# Designing a nanobody against a hydrolase

Target hydrolase, possibly a single domain: MIYCFDIDGTICTLTFNSSYEKAQPFPEMLKKINSLYDEGHRIIFFTARGCTSGIDHTDLTLRQLEEWGVKYHELIMNRKPHYDLLVDDKAINVEDFKRATGLK

Starting nanobody, numbered sequentially along the chain: QVQLQESGGGLVQAGGSLRLSCAASGRTENIYREAWFRQTPGKEREFVAAIRLNTGNALYADSVKGRLTISRGNAKNTVSLQMNVLKPDDTAVYYCAAYYFEGNLVETYWGQGTQVTVSS

Predicted complex (target, then binder):
């Protein structure tokens, strides 16, 4: 399969005032993503970081993904609009994904 | 479309040195960042070092600061990892990664790895 994951609130904590450098990883989610990668699934990260502010967070985001040890094929920056709610036929909420995959 | 080949692994005694190289081939024109990772059996892959190729700016994991140095290699499209004062805990398969940039997209490419073994 091809999985597309958000970053903030999905694989790491939300931060105050877009202080993304303070984000803390969710180790069990990262381990699950790595297992999907190792099973041959394609992993995409799609983030809204910098979309409202216009600040380019690519270097910071790459460093964090490196330090967190998560495996992925693509990172998409600066294309995801800011929104309050996504309605889509191919979407799952993080909490429902955790239940479906046995995560806490 | 990008292929990476690691070299320079082997067996070395504790306190010794080793130099790894990563050669990129294929469509290399938009590779602006390269990194080294390592993995021991049964553990998750661990970040070691990264370099931004256009500036030479380097980033290191805390566990390797002061002992390992990432740099651009002498040959075109190569990156080197100089490993000094090696410890048994540095024993792992070392993987090179390259980051291909295309507009808002960053694609990752991986080598097959090279074994480093540090004996006590």
């Amino acid at each position: 399969m091809i999985y597309c994951f958000d970053i903030d609130g999905t694989i790491c904590t939300l931060t105050f005032n877009s202080s993304y450098e303070k984000a803390q990883p969710f180790p069990e989610m990262l381990k699950k993503i790595n297992s999907l990668y190792d099973e041959g699934h394609r992993i995409i990260f799609f983030t809204a970081r910098g979309c409202t502010s216009g600040i380019d967070h690519t270097d910071l985001t790459l460093r964090q993904l490196e330090e967190w040890g998560v495996k992925y094929h693509e990172l998409i920056m600066n294309r995801k609009p800011h929104y309050d709610l996504l309605v889509d036929d191919k979407a799952i909420n993080v909490e429902d994904f955790k239940r479906a995959t046995g995560l806490k | 479309q990008v292929q990476l080949q690691e070299s320079g692994g082997g067996l070395v005694q504790a306190g010794g040195s080793l130099r790894l190289s990563c050669a990129a081939s294929g469509r290399t024109e938009n590779i602006y960042r390269e990194a080294w990772f390592r993995q021991t059996p049964g553990k998750e892959r661990e970040f070691v070092a990264a370099i931004r190729l256009n500036t030479g700016n380097a980033l290191y994991a805390d566990s390797v600061k002061g002992r390992l140095t990432i740099s651009r290699g002498n040959a075109k499209n190569t990156v080197s990892l100089q490993m000094n004062v090696l410890k048994p805990d540095d024993t792992a398969v070392y993987y090179c990664a390259a980051y291909y940039f295309e507009g808002n997209l960053v694609e990752t490419y991986w080598g097959q790895g090279t074994q480093v073994t540090v004996s006590s």

All structures and binding effects here come from computation, not measurement.

## CDR2 and the CDR3 strand

Q: The binder's Arg52 forms a salt bridge with target Asp59, and its Val106 shares a backbone hydrogen bond with target Leu75. If we introduce Arg52→Lys + Val106→Ile, should we expect improvement?

A: Yes, a large improvement is expected, and this mutant becomes the template, the design that further changes build on. Lys52 keeps the bridge and nestles against Asp59, while Ile106 adds side-chain contact with Leu75. Isoleucine's extra carbon may improve the hydrophobic fit, though either change could be responsible.

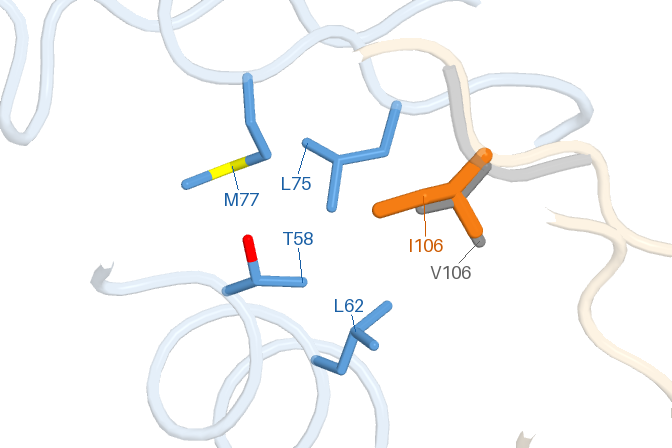
Val106→Ile near target Thr58, Leu62, Leu75 and Met77, with the old side chain gray, the new one orange and target residues blue. Here and below, any dashes link polar atoms that lie close in one sampled model; the discussion ignores those that don't recur across predictions.

Q: Binder Phe101 grazes target Thr58 and Leu62, and Ile106 rests against target Leu75. Is it true that Phe101→Tyr + Ile106→Val would impair recognition?

A: True, predicted recognition is severely impaired, and the template stays. The mutant cannot be placed reliably on the target. Valine presumably gives up the added Leu75 contact, and tyrosine's hydroxyl may also fit poorly.

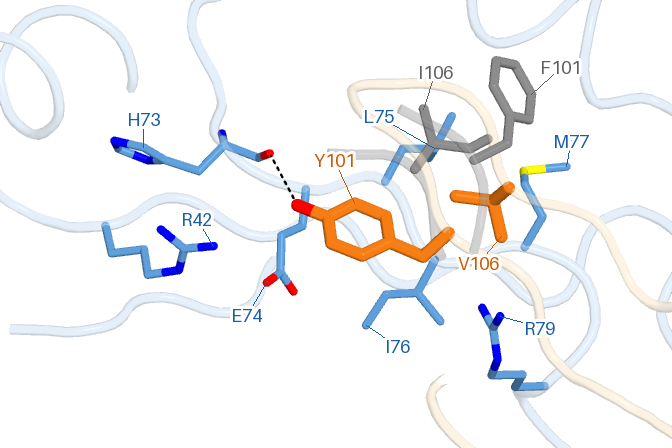
Ile106→Val + Phe101→Tyr, with target residues including Glu74, Leu75 and Met77.

Q: Binder Leu105 touches target Glu74 and Ile76, while binder Glu107 sits near the like-charged Glu74. Is Leu105→Arg + Glu107→Leu expected to increase affinity?

A: No, little change is expected, so neither is kept. Arg105 forms a salt bridge with Glu74, and Leu107 touches it without repulsion. However, Arg105 loses Ile76 and approaches the target's positive Arg42, so gains and costs may cancel.

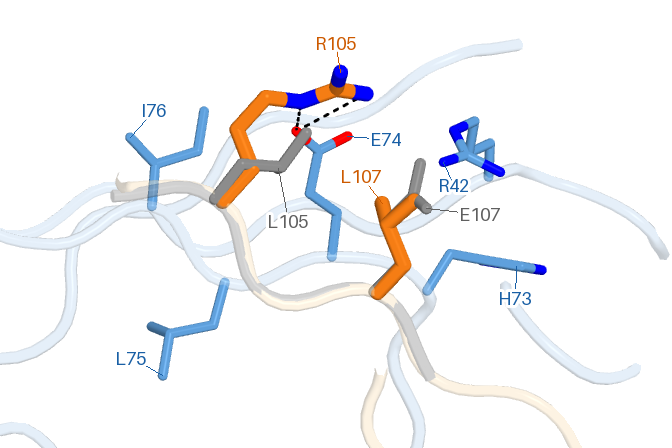
Leu105→Arg + Glu107→Leu beside target Arg42, Glu74 and Ile76.

## The two ends of CDR3

Q: Binder Tyr99 lies against Leu62 and Glu66 on a target helix, hydrogen bonding to Glu66. Binder Asn104 touches target Met77 and Arg79 and pairs with Met77's backbone. Would one predict weaker binding from Tyr99→Gly + Asn104→Ser?

A: Yes, much weaker binding is predicted, and the mutant is discarded. No dependable binding arrangement emerges. Glycine removes the whole ring and serine offers less surface, so both sites probably lose contact.

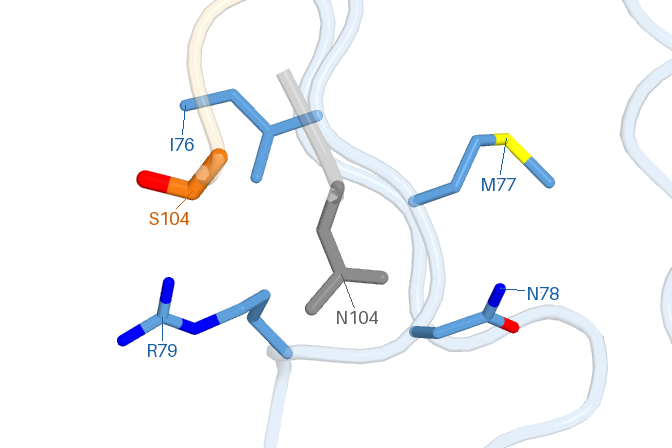
Asn104→Ser overlaid on the template's pose, near target Met77, Asn78 and Arg79.

Q: With binder Tyr99 hydrogen bonded to target Glu66, and Leu105 against target Glu74 and Ile76, would you keep Tyr99→Phe + Leu105→Lys or drop it?

A: Drop it; predicted binding suffers badly, and its position on the target is uncertain. Phenylalanine lacks the hydroxyl that bonds to Glu66. Since an earlier mutant tolerated a positive charge at 105, that missing hydroxyl is the likelier cause, though it is not tested alone.

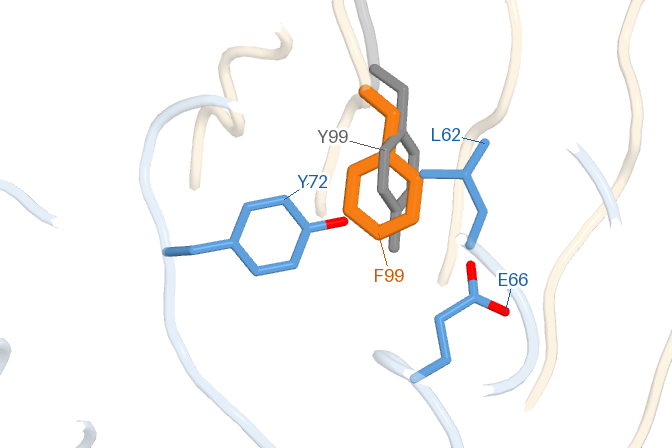
Tyr99→Phe overlaid on the template's pose, near target Leu62, Glu66 and Tyr72.

Q: Binder Thr108 touches target Tyr72 and His73 and hydrogen bonds to their backbone, while Leu105 meets target Glu74 and Ile76. Would Leu105→Arg + Thr108→Leu be a step backward?

A: No, the prediction is more like standing still, and the template remains. Arg105 again bridges to Glu74. Leu108 keeps the Tyr72 contact and the backbone pairing with His73, but gives up threonine's side-chain hydrogen bonds. Binder Glu44 gains a bridge to target Lys71 as other framework contacts fade, suggesting an even trade.

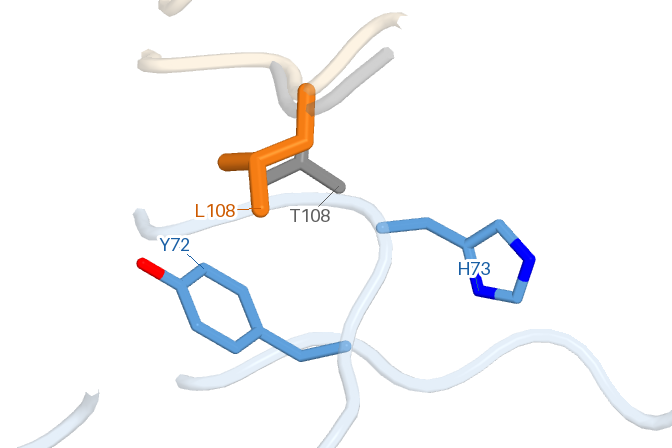
Thr108→Leu beside target Tyr72 and His73.

## The helix face and the neighboring strand

Q: Binder Leu59 leans on target Arg63, and Thr108 bonds to the backbone of target Tyr72 and His73. If we introduce Leu59→Tyr + Thr108→Leu, should the binder improve?

A: Yes, improvement is expected, and this becomes the template. Tyr59 stays against Arg63, and Leu108 behaves as before. Binder Glu44 gains target Lys71 and Ile106 reaches target Leu62, although Lys52 loses its bridge. The previous mutant also carries Leu108 without net benefit, which hints that the tyrosine helps, perhaps by giving arginine a broad ring to lie against.

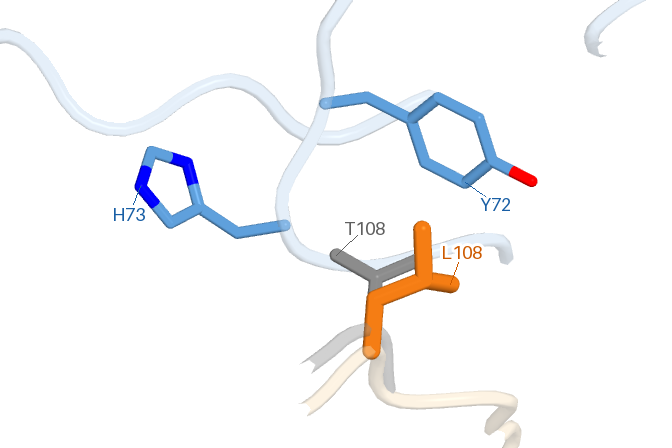
Thr108→Leu in this mutant, with target Tyr72 and His73.

Q: Binder Tyr99 touches target Leu62 and bonds to Glu66, while Asn104 lies along target Met77, Asn78 and Arg79. Is it true that Tyr99→Trp + Asn104→Asp would impair recognition?

A: True, modelled recognition falls sharply, and neither change is kept. Asp104 gains a salt bridge with Arg79 and a hydrogen bond to Asn78, but Trp99 bonds to target Tyr72 instead of Glu66. Ile106 loses Leu62, and bridges to target Lys71 and Arg42 disappear. The larger ring may disturb the fit more than the new bonds can repay.

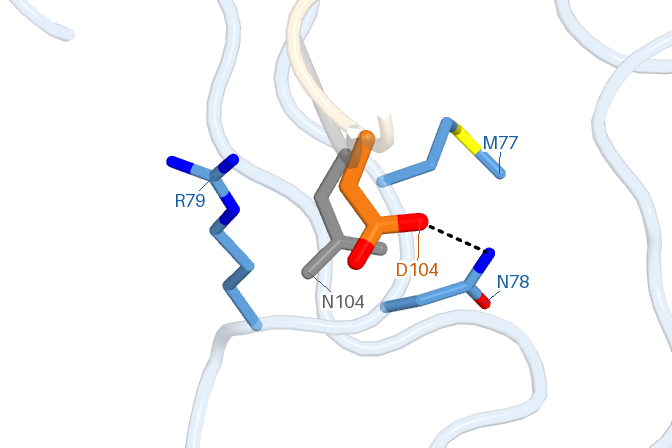
Asn104→Asp near target Met77, Asn78 and Arg79.

Q: Binder Tyr59 rests on target Arg63, and Asn104 on the target's Met77–Arg79 loop. Is Tyr59→Trp + Asn104→Leu expected to increase affinity?

A: No, a decrease is expected, so the template holds. Trp59 keeps Arg63 and adds a hydrogen bond to target Glu66, Leu104 retains the loop contacts, and Ile106 loses Leu62. The contacts do not clearly explain the decline.

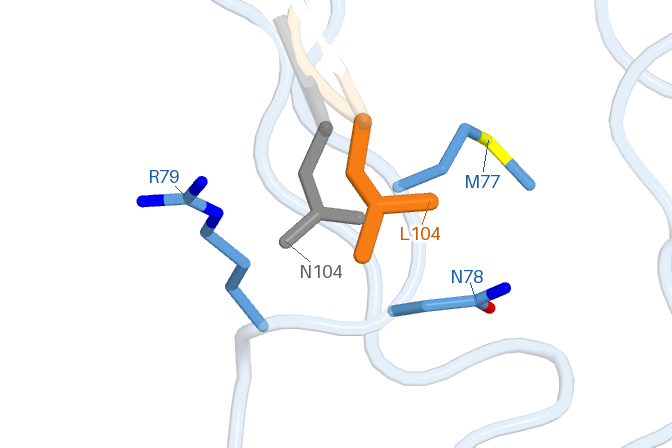
Asn104→Leu near target Met77, Asn78 and Arg79.

Q: Binder Ile106 touches target Leu62 and Leu75, while Glu107 bridges to target Arg42 and lies near Glu74. Is weaker binding expected from Ile106→Lys + Glu107→Leu?

A: Yes, far weaker binding is expected, and the mutant is set aside with no trustworthy placement on the target. Leu107 appears in an earlier neutral mutant, so suspicion falls on lysine, whose charge would be costly to bury beside leucines.

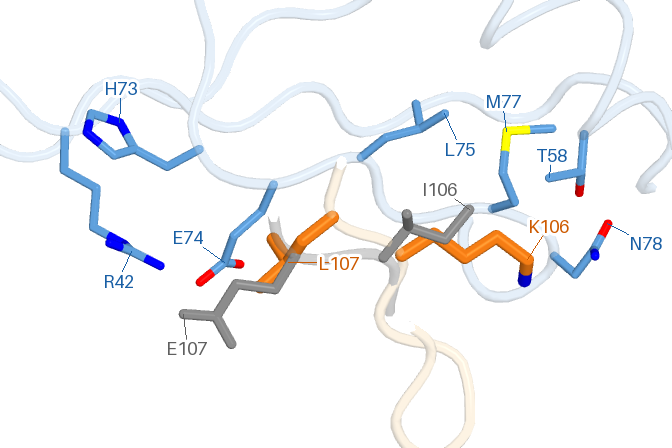
Ile106→Lys + Glu107→Leu, with target residues including Arg42, Glu74 and Leu75.

Q: Binder Tyr59 meets target Arg63, Ile106 meets target Leu62 and Leu75, and Leu108 pairs with target His73 beside Tyr72. Would you keep Tyr59→Phe + Ile106→Phe + Leu108→Arg?

A: Drop it; computed binding suffers greatly. Phe59 touches Arg63 and target Glu67. Phe106 keeps its backbone bond but trades its side-chain contacts with the leucines for target Thr58 and Met77, and Arg108 loses the His73 pairing. The bulkier residues may pull CDR3 out of alignment with the target strand.

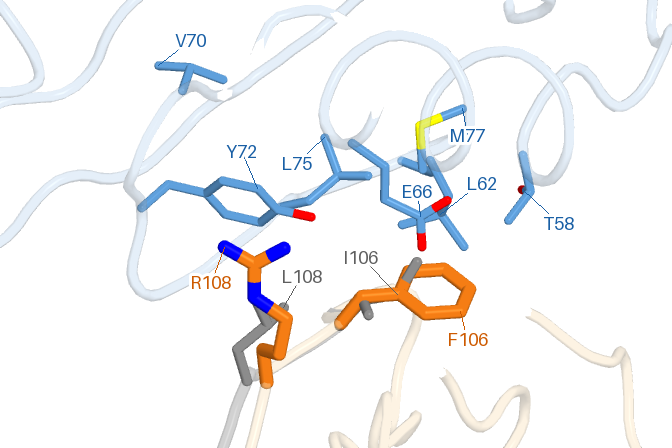
Ile106→Phe + Leu108→Arg, with target residues including Thr58, Leu62, Tyr72, Leu75 and Met77.

## CDR1, CDR2 and CDR3 together

Q: Binder Arg33 bridges to target Asp59 and Glu66 and touches Leu62. Asn104 lines the target's Met77–Arg79 loop, and Ile106 contacts target Leu62 and Leu75. Would Arg33→Asp + Asn104→Ile + Ile106→Tyr be a step backward?

A: Yes, predicted binding worsens greatly, and the template stands. The model finds no convincing complex. Aspartate would face acidic residues that formerly attracted arginine, and tyrosine may be too bulky at 106.

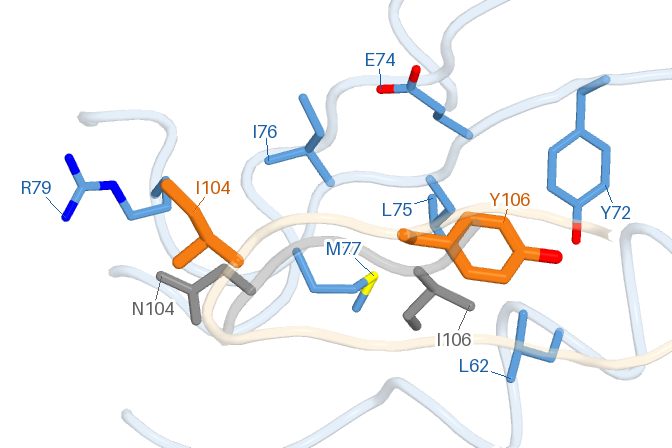
Ile106→Tyr + Asn104→Ile overlaid on the template's pose, near target Leu62, Leu75, Met77 and Arg79.

Q: Binder Tyr59, Ile106 and Leu108 lie against target Arg63, Leu75 and Tyr72, respectively. If we introduce Tyr59→Asp + Ile106→Tyr + Leu108→Met, should we expect improvement?

A: No, expect a steep decline; none is carried forward. Where this mutant would sit is unclear. Aspartate might complement Arg63, but it removes the ring and brings negative charge toward an acidic helix. Tyr106 is again a suspect.

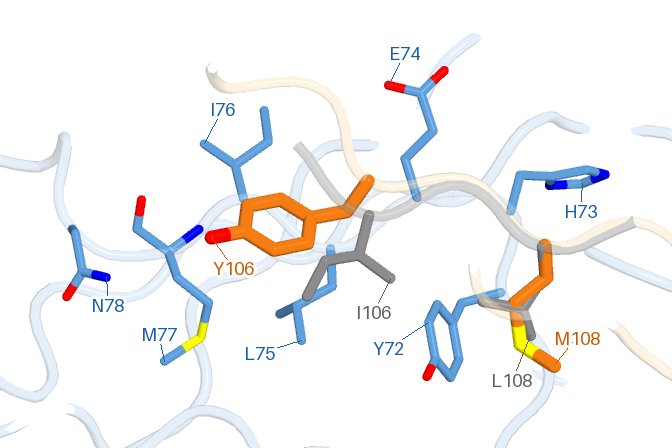
Ile106→Tyr + Leu108→Met overlaid on the template's pose, near target Tyr72, His73 and Leu75.

Q: Binder Arg33 bridges to target Asp59 and Glu66, Asn104 lines the target's Met77–Arg79 loop, and Glu107 bridges to target Arg42 near Glu74. Is it true that Arg33→Lys + Asn104→His + Glu107→Thr would impair recognition?

A: Not true; predicted recognition improves, making this the template. Lys33 bridges only to Glu66, His104 adds a hydrogen bond to Met77's backbone, and Thr107 gives up Arg42 but touches Glu74 without repulsion. Binder Tyr32 and Lys52 now engage Asp59, and Tyr59 bonds to Glu66, though Ile106 loses Leu62. Better-matched polar contacts may explain the gain, but no single change can be credited.

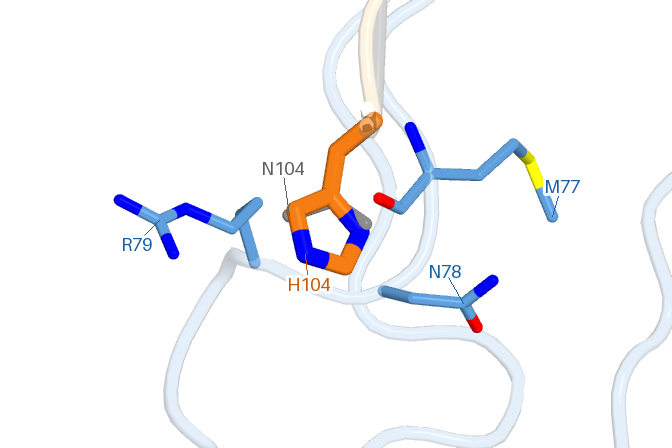
Asn104→His near target Met77, Asn78 and Arg79.

Q: Binder Ile106 lies against target Leu75, and Thr107 against target Glu74. Is Ile106→Lys + Thr107→Phe expected to increase affinity?

A: No, a large decrease is expected, and the template is retained. The mutant has no well-defined position on the target. Both Lys106 mutants fare this way with different partners at 107, supporting the idea that 106 needs a hydrophobic side chain.

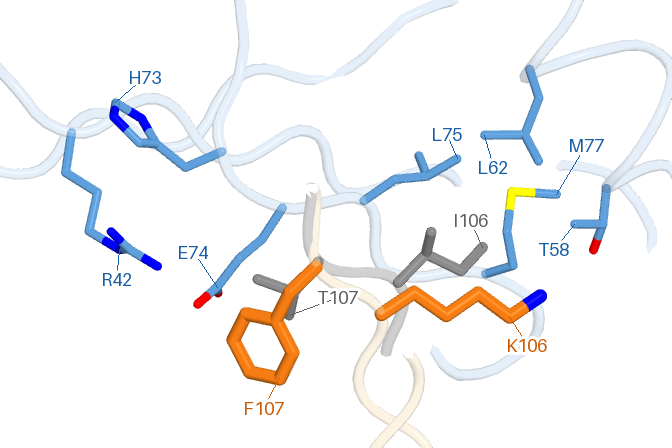
Ile106→Lys + Thr107→Phe overlaid on the template's pose, near target Leu62, Glu74 and Leu75.

Q: Binder Tyr32 hydrogen bonds to target Asp59, Tyr99 engages target Leu62 and Glu66, and Thr107 touches target Glu74. Is weaker binding predicted for Tyr32→Gln + Tyr99→Asn + Thr107→Ala?

A: Yes, markedly weaker binding is predicted, so the mutant is dropped. No reliable complex is modelled. Amides can form hydrogen bonds, but probably lack the tyrosines' reach and surface here.

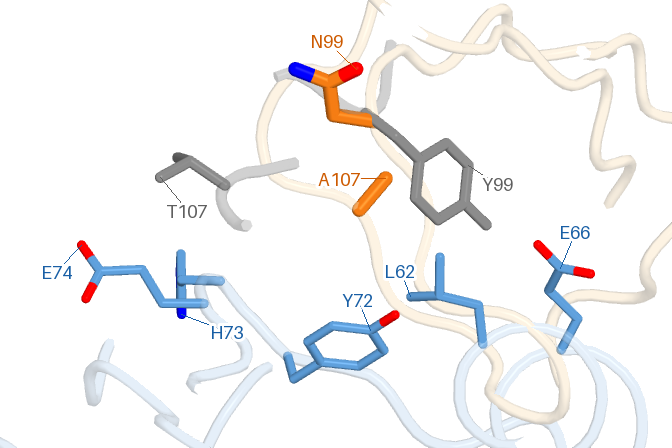
Tyr99→Asn + Thr107→Ala overlaid on the template's pose, near target Leu62, Glu66 and Glu74.

Q: Binder Tyr32 bonds to target Asp59, Tyr99 bonds to target Glu66 beside Leu62, and Leu108 touches target Tyr72. Would you keep Tyr32→Arg + Tyr99→Gln + Leu108→Ala?

A: Drop it; predicted binding suffers heavily. Arg32 makes no lasting contact, while Ala108 keeps Tyr72 and the His73 pairing. Gln99 preserves the Leu62 contact and Glu66 hydrogen bond but no longer lies against Glu66, and binder Glu44 loses target Lys71. Keeping the hydrogen bond at 99 is apparently not enough in this combination.

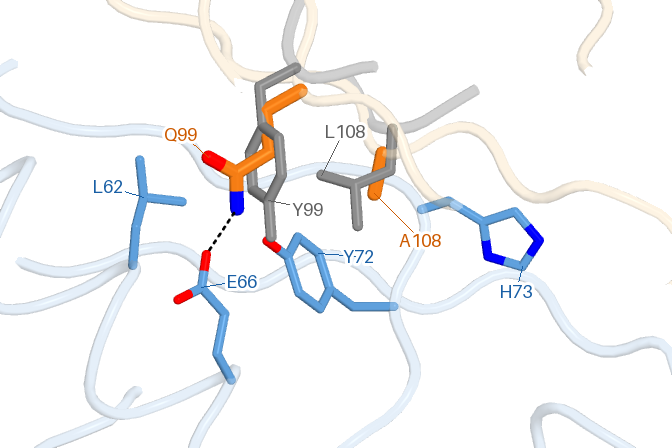
Tyr99→Gln + Leu108→Ala near target Leu62, Glu66, Tyr72 and His73.

## The interface as a whole

The best design carries Arg33→Lys + Arg52→Lys + Leu59→Tyr + Asn104→His + Val106→Ile + Glu107→Thr + Thr108→Leu. Its interface is modelled with confidence, and it is predicted to bind far better than the starting nanobody.

Its sequence: QVQLQESGGGLVQAGGSLRLSCAASGRTENIYKEAWFRQTPGKEREFVAAIKLNTGNAYYADSVKGRLTISRGNAKNTVSLQMNVLKPDDTAVYYCAAYYFEGHLITLYWGQGTQVTVSS

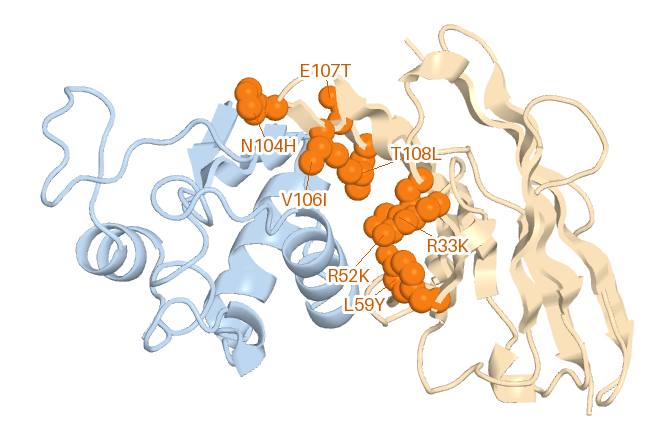
The final complex, with the target pale blue, the binder pale orange and side chains that differ from the start as orange spheres.

Along the target strand, the predictions favor backbone pairing of binder positions 104, 106 and 108 with target Met77, Leu75 and His73. They favor a medium-sized hydrophobic side chain, isoleucine, at 106. Histidine at 104, neutral threonine at 107 and leucine at 108 fit alongside it, while 105 accepts leucine or arginine.

On the target helix, they favor tyrosine at binder position 99, offering both ring and hydroxyl, and Phe101 beside target Leu62. Lysines at binder positions 33 and 52 meet target Glu66 and Asp59, supported by binder Tyr32 and by binder Tyr59 against target Arg63.

Because changes always come in groups, individual effects remain inferences. Still, the predictions argue against replacing Tyr99, putting a smaller, charged or aromatic residue at 106, or turning acidic side chains toward the helix's Asp59 and Glu66.